A helical minibinder against a DUF1364 domain-containing protein from Ralstonia mannitolilytica

The binder covers one face of a long helix near the C terminus of the target, a DUF1364 domain-containing protein from Ralstonia mannitolilytica, together with the tail that follows it and neighbouring loops. This surface mixes nonpolar side chains with acidic and basic ones. The binder has 81 residues and meets it mainly with two helices.

Target sequence: MTYRDRKLLSVIHELPCMNCGIHGMTQAAHRNEGKGMGIKTSDALVAALCVDCHRELDSGKNWLREERRDFWNRMYVKTMQQLIERGLIEVAK

Starting binder sequence: QSEEDKEDQKLLAYQFKEMGEDWLERRKKRRERRKKNGTTSEKEDRIDEEFLSSYQKVMSVFAKKNGNPDALEAFLARVKQ

In silico complex, binder last:
């Protein structure tokens, strides 16, 4: 883990859940990839989700693989937007 | 910075770009399916609007940092197709 990655994980908990908007229970949900790259390759690839939404993503029985991927992608870009707008991260080239 | 940090940053940029391309293709397929079937979906439209709203704001920052300020306009033009 890099110093910046630890800062990122620490600030994720300050965000509301990108799915349901609840504060106070937000976790870092890492991307779950089965192909092309190592799974959980970086703490920088995280979505801010509450405990319940994170659990549904990880173990939801009614999700197609594509639906799970689309949901995580949407949560990720919302997370990135919030981090940038709040000045919590800077985008590297 | 460690080699892992440099690889993570490259992976992040690559992943973000690929995510946009994948979303464009899937959105195009959803819209074509609905047109063929004569249906509409407010839920799918709302989901796509939510993604686009956040994606374009982040993309604007990436495009500016990478010296490619026209990338956002090009992406948005493809969304309107």
């Amino acid at each position: 883990m890099t110093y910046r990655d630890r800062k990122l994980l620490s600030v994720i908990h300050e965000l509301p859940c990108m799915n349901c908007g609840i504060h106070g229970m937000t976790q870092a949900a890492h991307r779950n990839e089965g192909k092309g790259m190592g799974i959980k390759t970086s703490d920088a690839l995280v979505a801010a989700l509450c405990v319940d939404c994170h659990r549904e993503l990880d173990s939801g029985k009614n999700w197609l693989r594509e639906e799970r991927r689309d949901f995580w992608n949407r949560m990720y870009v919302k997370t990135m937007q919030q981090l940038i707008e709040r000045g919590l991260i800077e985008v590297a080239k | 910075q460690s080699e892992e940090d440099k690889e993570d940053q490259k992976l992040l940029a690559y992943q973000f770009k690929e995510m946009g391309e994948d979303w464009l293709e899937r959105r195009k397929k959803r819209r074509e399916r609905r047109k063929k079937n004569g249906t509409t979906s407010e839920k799918e439209d709302r989901i796509d609007e939510e993604f686009l709203s956040s994606y374009q704001k982040v993309m604007s920052v990436f495009a500016k940092k990478n010296g490619n300020p026209d990338a956002l306009e090009a992406f948005l033009a493809r969304v309107k197709q």

Each reported effect rests on a score for a predicted interface, so structures and outcomes alike are computed rather than measured. Every design makes one replacement in the binder and is compared with the parent sequence, meaning the best design up to that point.

Design 1. M19Y replaces a methionine in helix 1 that rests on target N73 and Y76. The design is inferior by the score. The tyrosine keeps both contacts, reaches target W72 and R31, and hydrogen-bonds to the latter. These additions do not explain the loss, though a rigid ring may fit here less comfortably than flexible methionine.

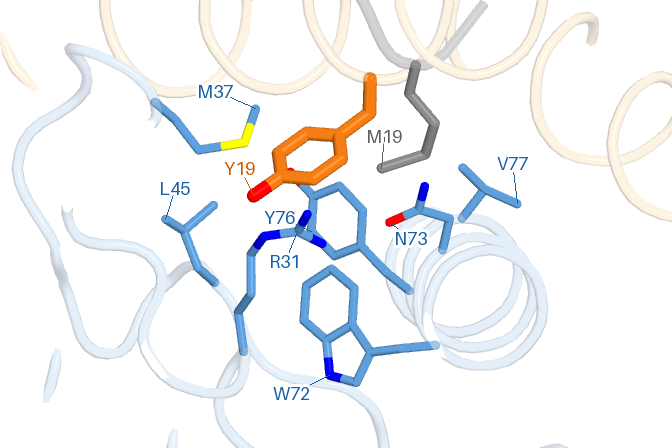
M19Y near target R31, W72, N73 and Y76, with the old side chain gray, the new one orange and target residues blue. In every panel, a dashed line is a polar contact in that particular model; the description keeps to bonds found in a majority of the models.

Design 2. F16Q puts an amide in place of a helix 1 phenylalanine that only grazes target Y76 and V77. By the score, the result is far inferior. No reliable binding arrangement is predicted, so new contacts cannot be described. The ring may matter more than its light contact suggests, perhaps by supporting the binder's nonpolar face or the packing of its helices.

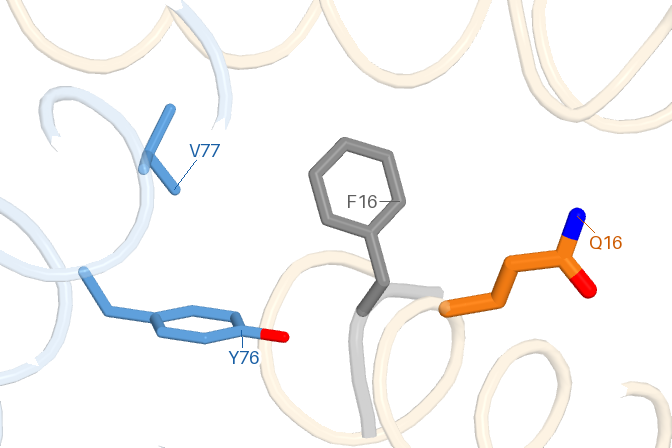
F16Q with target Y76 and V77.

Design 3. K29R exchanges one basic residue for another at a helix 1 position with no persistent target contact. This design is superior by the score and becomes the parent sequence. The arginine makes no lasting contact either, so the interface offers no direct explanation. Its somewhat greater helix propensity could contribute.

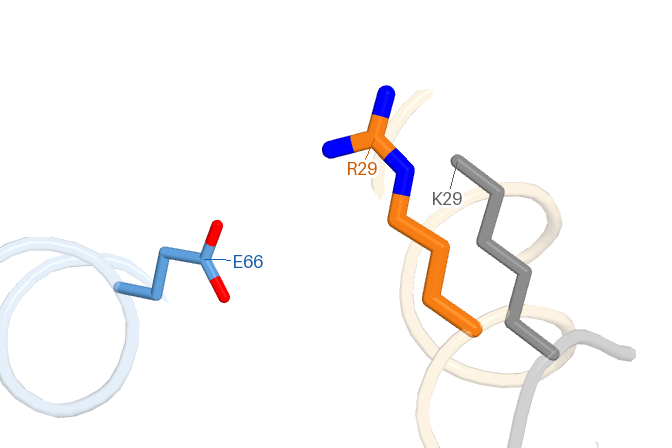
K29R with target E66.

Design 4. K65I alters a helix 2 lysine that lies against V91 in the target's tail. The score marks it as far inferior. Isoleucine touches target V91, A92 and K93, but the binder shifts, and the salt bridges from binder R26 to target E66 and from binder E50 to target R74 disappear. A branched nonpolar residue here may gain local packing at the expense of the overall fit.

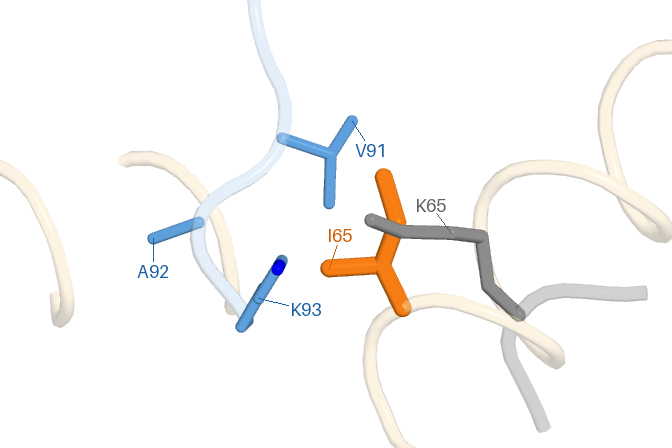
K65I with target V91, A92 and K93.

Design 5. S54E lengthens and charges a helix 2 serine that sits against target V77, K78 and Q81 and hydrogen-bonds to Q81. The design proves far inferior. Glutamate retains only the contact with K78, while binder I47 leaves target R74 and binder V58 leaves target M80. The helices probably approach too closely here to accommodate a larger side chain.

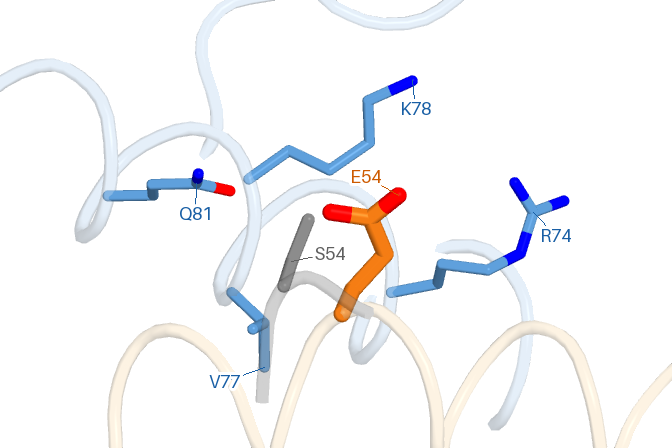
S54E with target R74, V77, K78 and Q81.

Design 6. R26T removes a helix 1 arginine that forms salt bridges with target E66 and D70 but also lies against the like-charged R69. The score is essentially unchanged, and the parent sequence is kept. Threonine only brushes R69, while binder R30 pairs with target E66 and binder D22 with target R31. These new pairs, with relief of the repulsion, may offset the lost bridges.

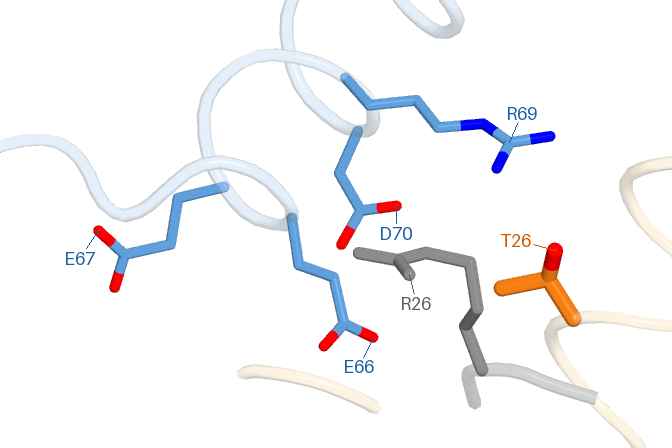
R26T with target E66, R69 and D70.

Design 7. L12I substitutes an isomer for the helix 1 leucine that contacts target A44. The replacement is superior by the score and is carried forward. Isoleucine packs against target M80 instead, while binder D8 gains a hydrogen bond to target Y3 and binder M19 reaches target L45. The different branching seems to seat helix 1 better on this nonpolar patch.

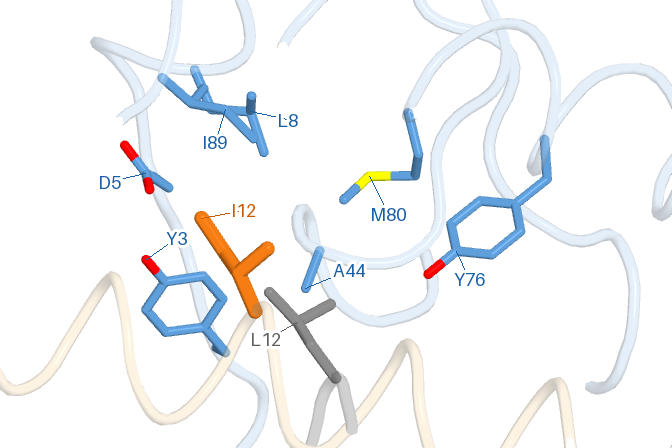
L12I with target Y3, A44, Y76 and M80.

Design 8. Q1P changes the binder's first residue, a loop glutamine in slight contact with target E90. The outcome is inferior by the score. Proline has no stable partner, and helix 1 loses the links from binder D5 to target K7, binder D8 to target Y3 and binder Q9 to target E90. The effect is probably indirect, arising from how the start of the helix is positioned.

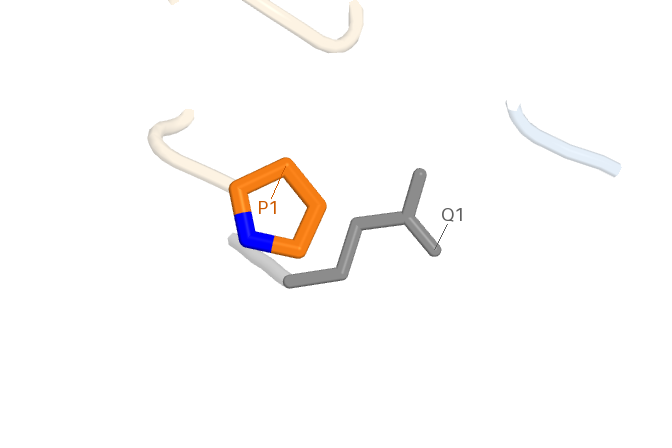
Q1P, with the old binder laid onto the new pose and no target residue near enough to draw.

Design 9. K6R replaces a helix 1 lysine that scarcely reaches target A92. The score does not separate this design from the parent sequence, which stays in place. Arginine finds no consistent contact, as might be expected when charge is conserved at the margin of the interface.

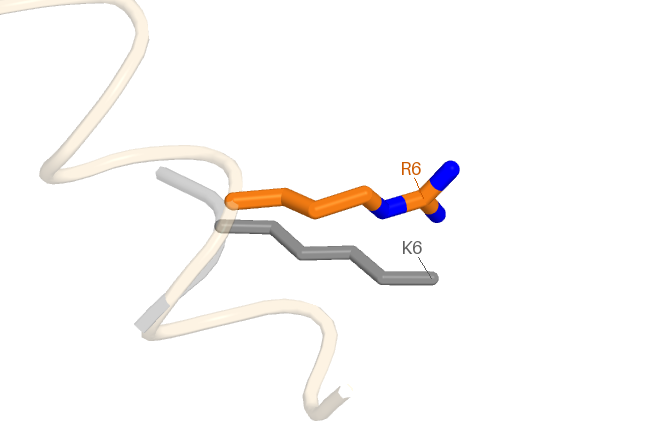
K6R, with no target residue near enough to draw.

Design 10. Y55H places a smaller, more polar ring at a helix 2 position that leans on target V77. By the score it is inferior. Histidine still touches V77, but the binder moves, bringing its W23 onto target D70 and R74 and breaking the bonds from its D5 and D8 to target K7 and Y3. The loss may reflect this displacement more than the local contact.

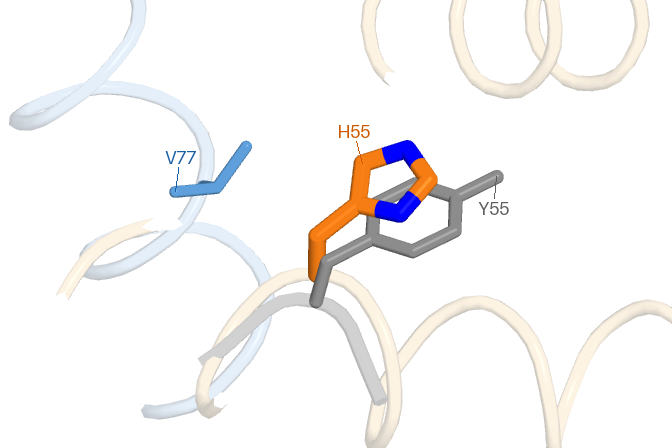
Y55H with target V77.

Design 11. Q9V shortens a helix 1 glutamine that lies along target E90, V91 and A92 and hydrogen-bonds to the backbone of A92. This design is inferior to the parent sequence. Valine contacts target M1 instead of the tail, and binder I12 moves from target M80 to A44. Because a valine side chain cannot form hydrogen bonds, an anchor to the tail has probably been lost.

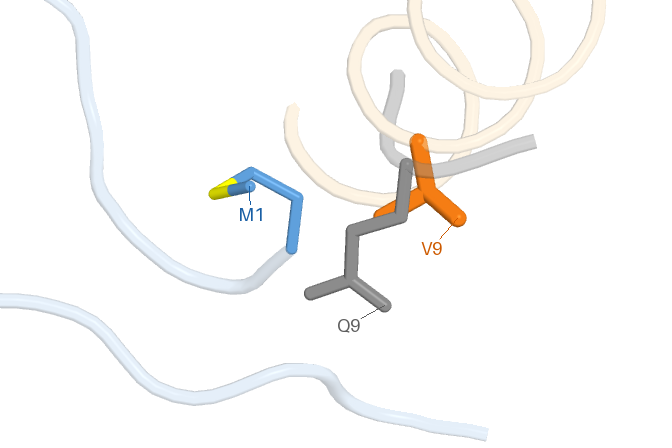
Q9V with target M1, the old binder laid onto the new pose.

Design 12. S54D introduces a short acidic side chain where serine contacts target V77 and hydrogen-bonds to Q81. The score finds it far inferior. Aspartate forms a salt bridge with target K78 but gives up both of the serine's partners. As with glutamate, a nearby positive charge apparently cannot compensate for losing the close fit of the small hydroxyl side chain.

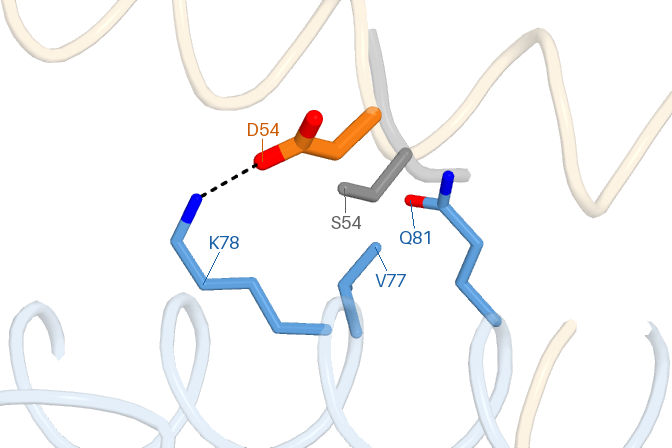
S54D with target V77, K78 and Q81.

Design 13. V58H replaces a helix 2 valine that nestles against target M80 and Q81. The result is far inferior by the score. The binder adopts a different pose, with the histidine on target C20. A bulkier polar ring is probably incompatible with the snug site that valine occupies.

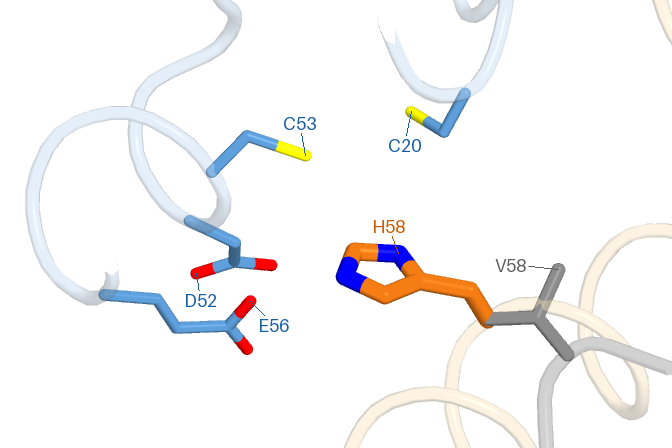
V58H with target C20, D52, C53 and E56, the old binder laid onto the new pose.

Design 14. V58T swaps one methyl group for a hydroxyl in the same valine, which rests on target M80 and Q81. By the score, the design is far inferior. Threonine makes only glancing contact with target V77 and Q81, and binder D8 and L11 lose their hold on target Y3. Since the shape is nearly preserved, the position appears to need nonpolar character.

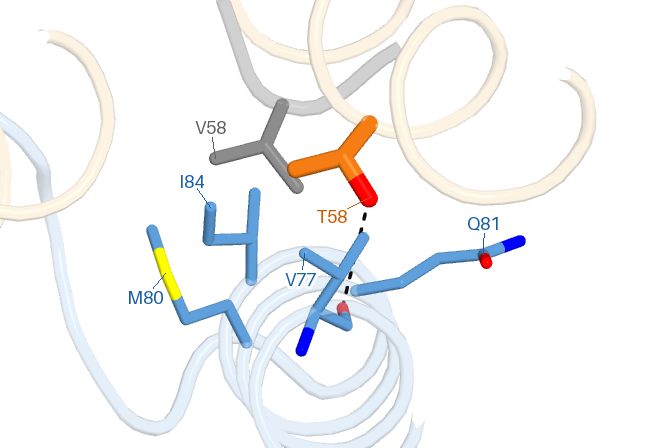
V58T with target V77, M80, Q81 and I84.

Design 15. Q15E adds a negative charge to a helix 1 residue lying on target A44 and L45. The design is about level with the parent sequence and is not adopted. Glutamate keeps both contacts, suggesting that they depend on the side chain's length and aliphatic portion more than on its tip.

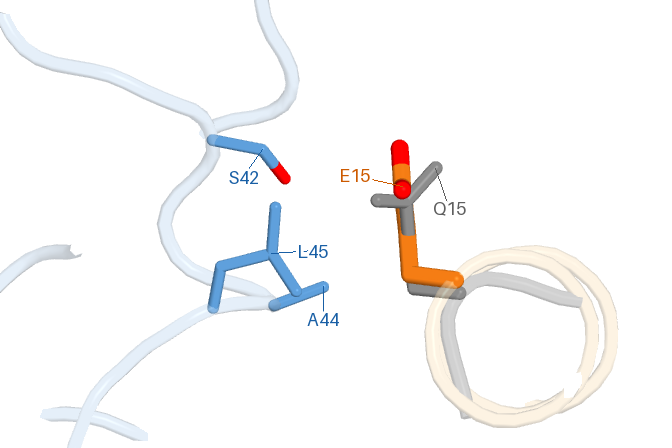
Q15E with target S42, A44 and L45.

Design 16. D8L replaces a helix 1 aspartate that touches and hydrogen-bonds to target Y3 while sitting close to the like-charged target D5. The design is superior by the score and becomes the parent sequence. Leucine packs against Y3, L8 and A44 of the target. Binder E7 and L11 gain contacts with target Y3 and A44, respectively, and binder Q15 hydrogen-bonds to target R31, although the bridge from binder D5 to target K7 is lost. Covering a nonpolar patch and removing a repulsion likely outweigh the polar bonds given up.

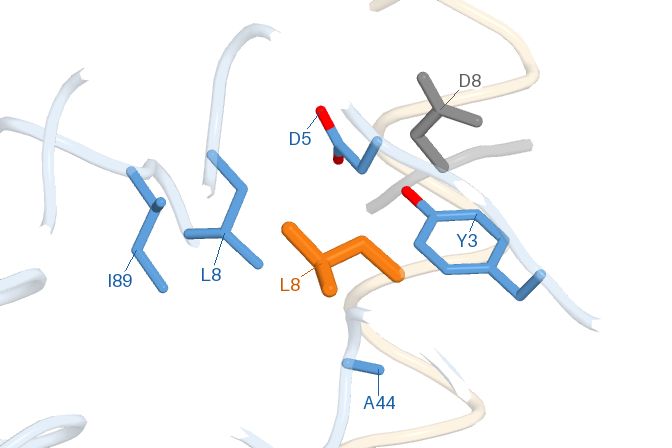
D8L with target Y3, D5, L8 and A44.

Design 17. Y55E puts an acidic residue in place of the helix 2 tyrosine that contacts target V77. The score shows little difference, so the parent sequence remains. Glutamate hardly meets V77, and binder E50 loses its salt bridges to target R74 and K78. Neither the ring nor these bridges seems essential, and the local contacts do not explain why glutamate is tolerated when histidine is not.

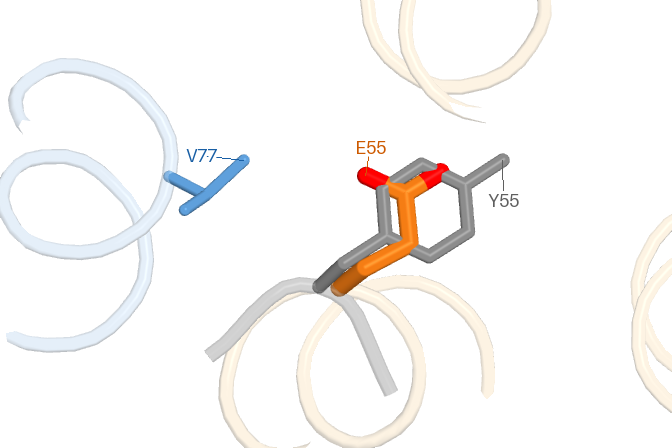
Y55E with target V77.

Design 18. S54W installs a large aromatic group where serine touches target V77 and K78 and hydrogen-bonds to Q81. It is far inferior by the score. Tryptophan lies on K78 and Q81 without the hydrogen bond or the V77 contact. Binder E50 loses its salt bridges to target R74 and K78, and binder F51 leaves target N73. Together with the two acidic replacements, this suggests that the site has little room for anything larger than serine.

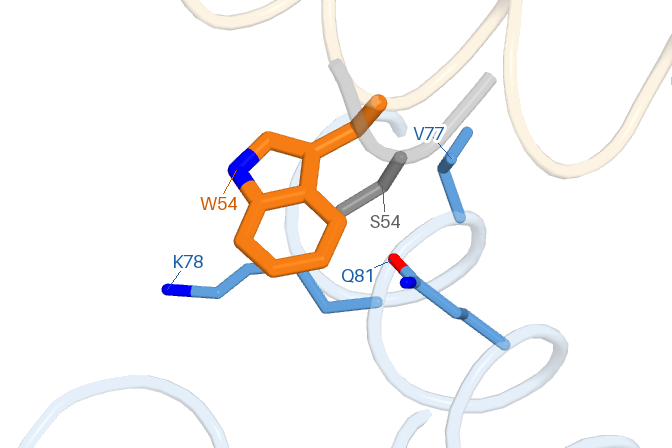
S54W with target V77, K78 and Q81.

The best design overall is design 16, which carries K29R, L12I and D8L. It is far superior to the starting binder by the score, and its interface is predicted with confidence.

Final binder sequence: QSEEDKELQKLIAYQFKEMGEDWLERRKRRRERRKKNGTTSEKEDRIDEEFLSSYQKVMSVFAKKNGNPDALEAFLARVKQ

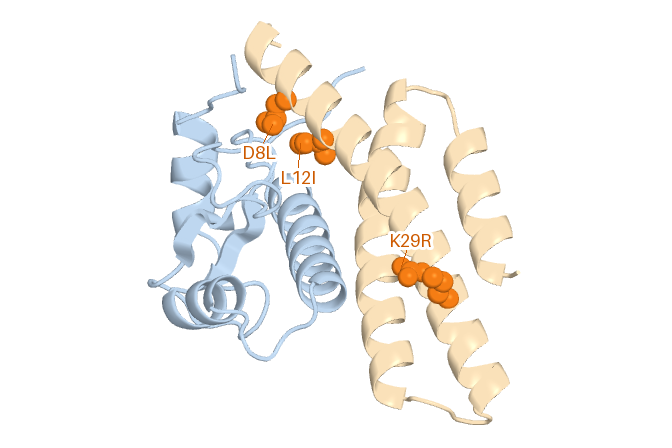
The final complex, with the target pale blue, the binder pale orange and the side chains that differ from the start as orange spheres.

The predictions favor a binder that covers the target's nonpolar surface closely. On helix 1, this means leucine at position 8 against target Y3, L8 and A44, isoleucine at 12 against target M80, and phenylalanine at 16 over target Y76, V77 and M80. Methionine is preferred to tyrosine at 19, beside target N73 and Y76. On helix 2, position 58 favors a compact nonpolar residue, valine, against target M80, Q81 and I84. Binder F51, V61 and F62 extend this packing but are not tested.

Two polar residues are also favored: a small serine at binder position 54, hydrogen-bonded to target Q81, and glutamine at 9, bonded to the backbone of target A92. Individual salt bridges appear less important, and binder positions 6, 15 and 26 tolerate the replacements tried. Arginine is preferred at 29 without an evident contact. The predictions argue against larger or acidic residues at 54, polar residues at 16 and 58, and an acid at 8 beside target D5. They also disfavor proline at 1, valine at 9, histidine at 55 and isoleucine at 65, each of which disturbs contacts well beyond its own position.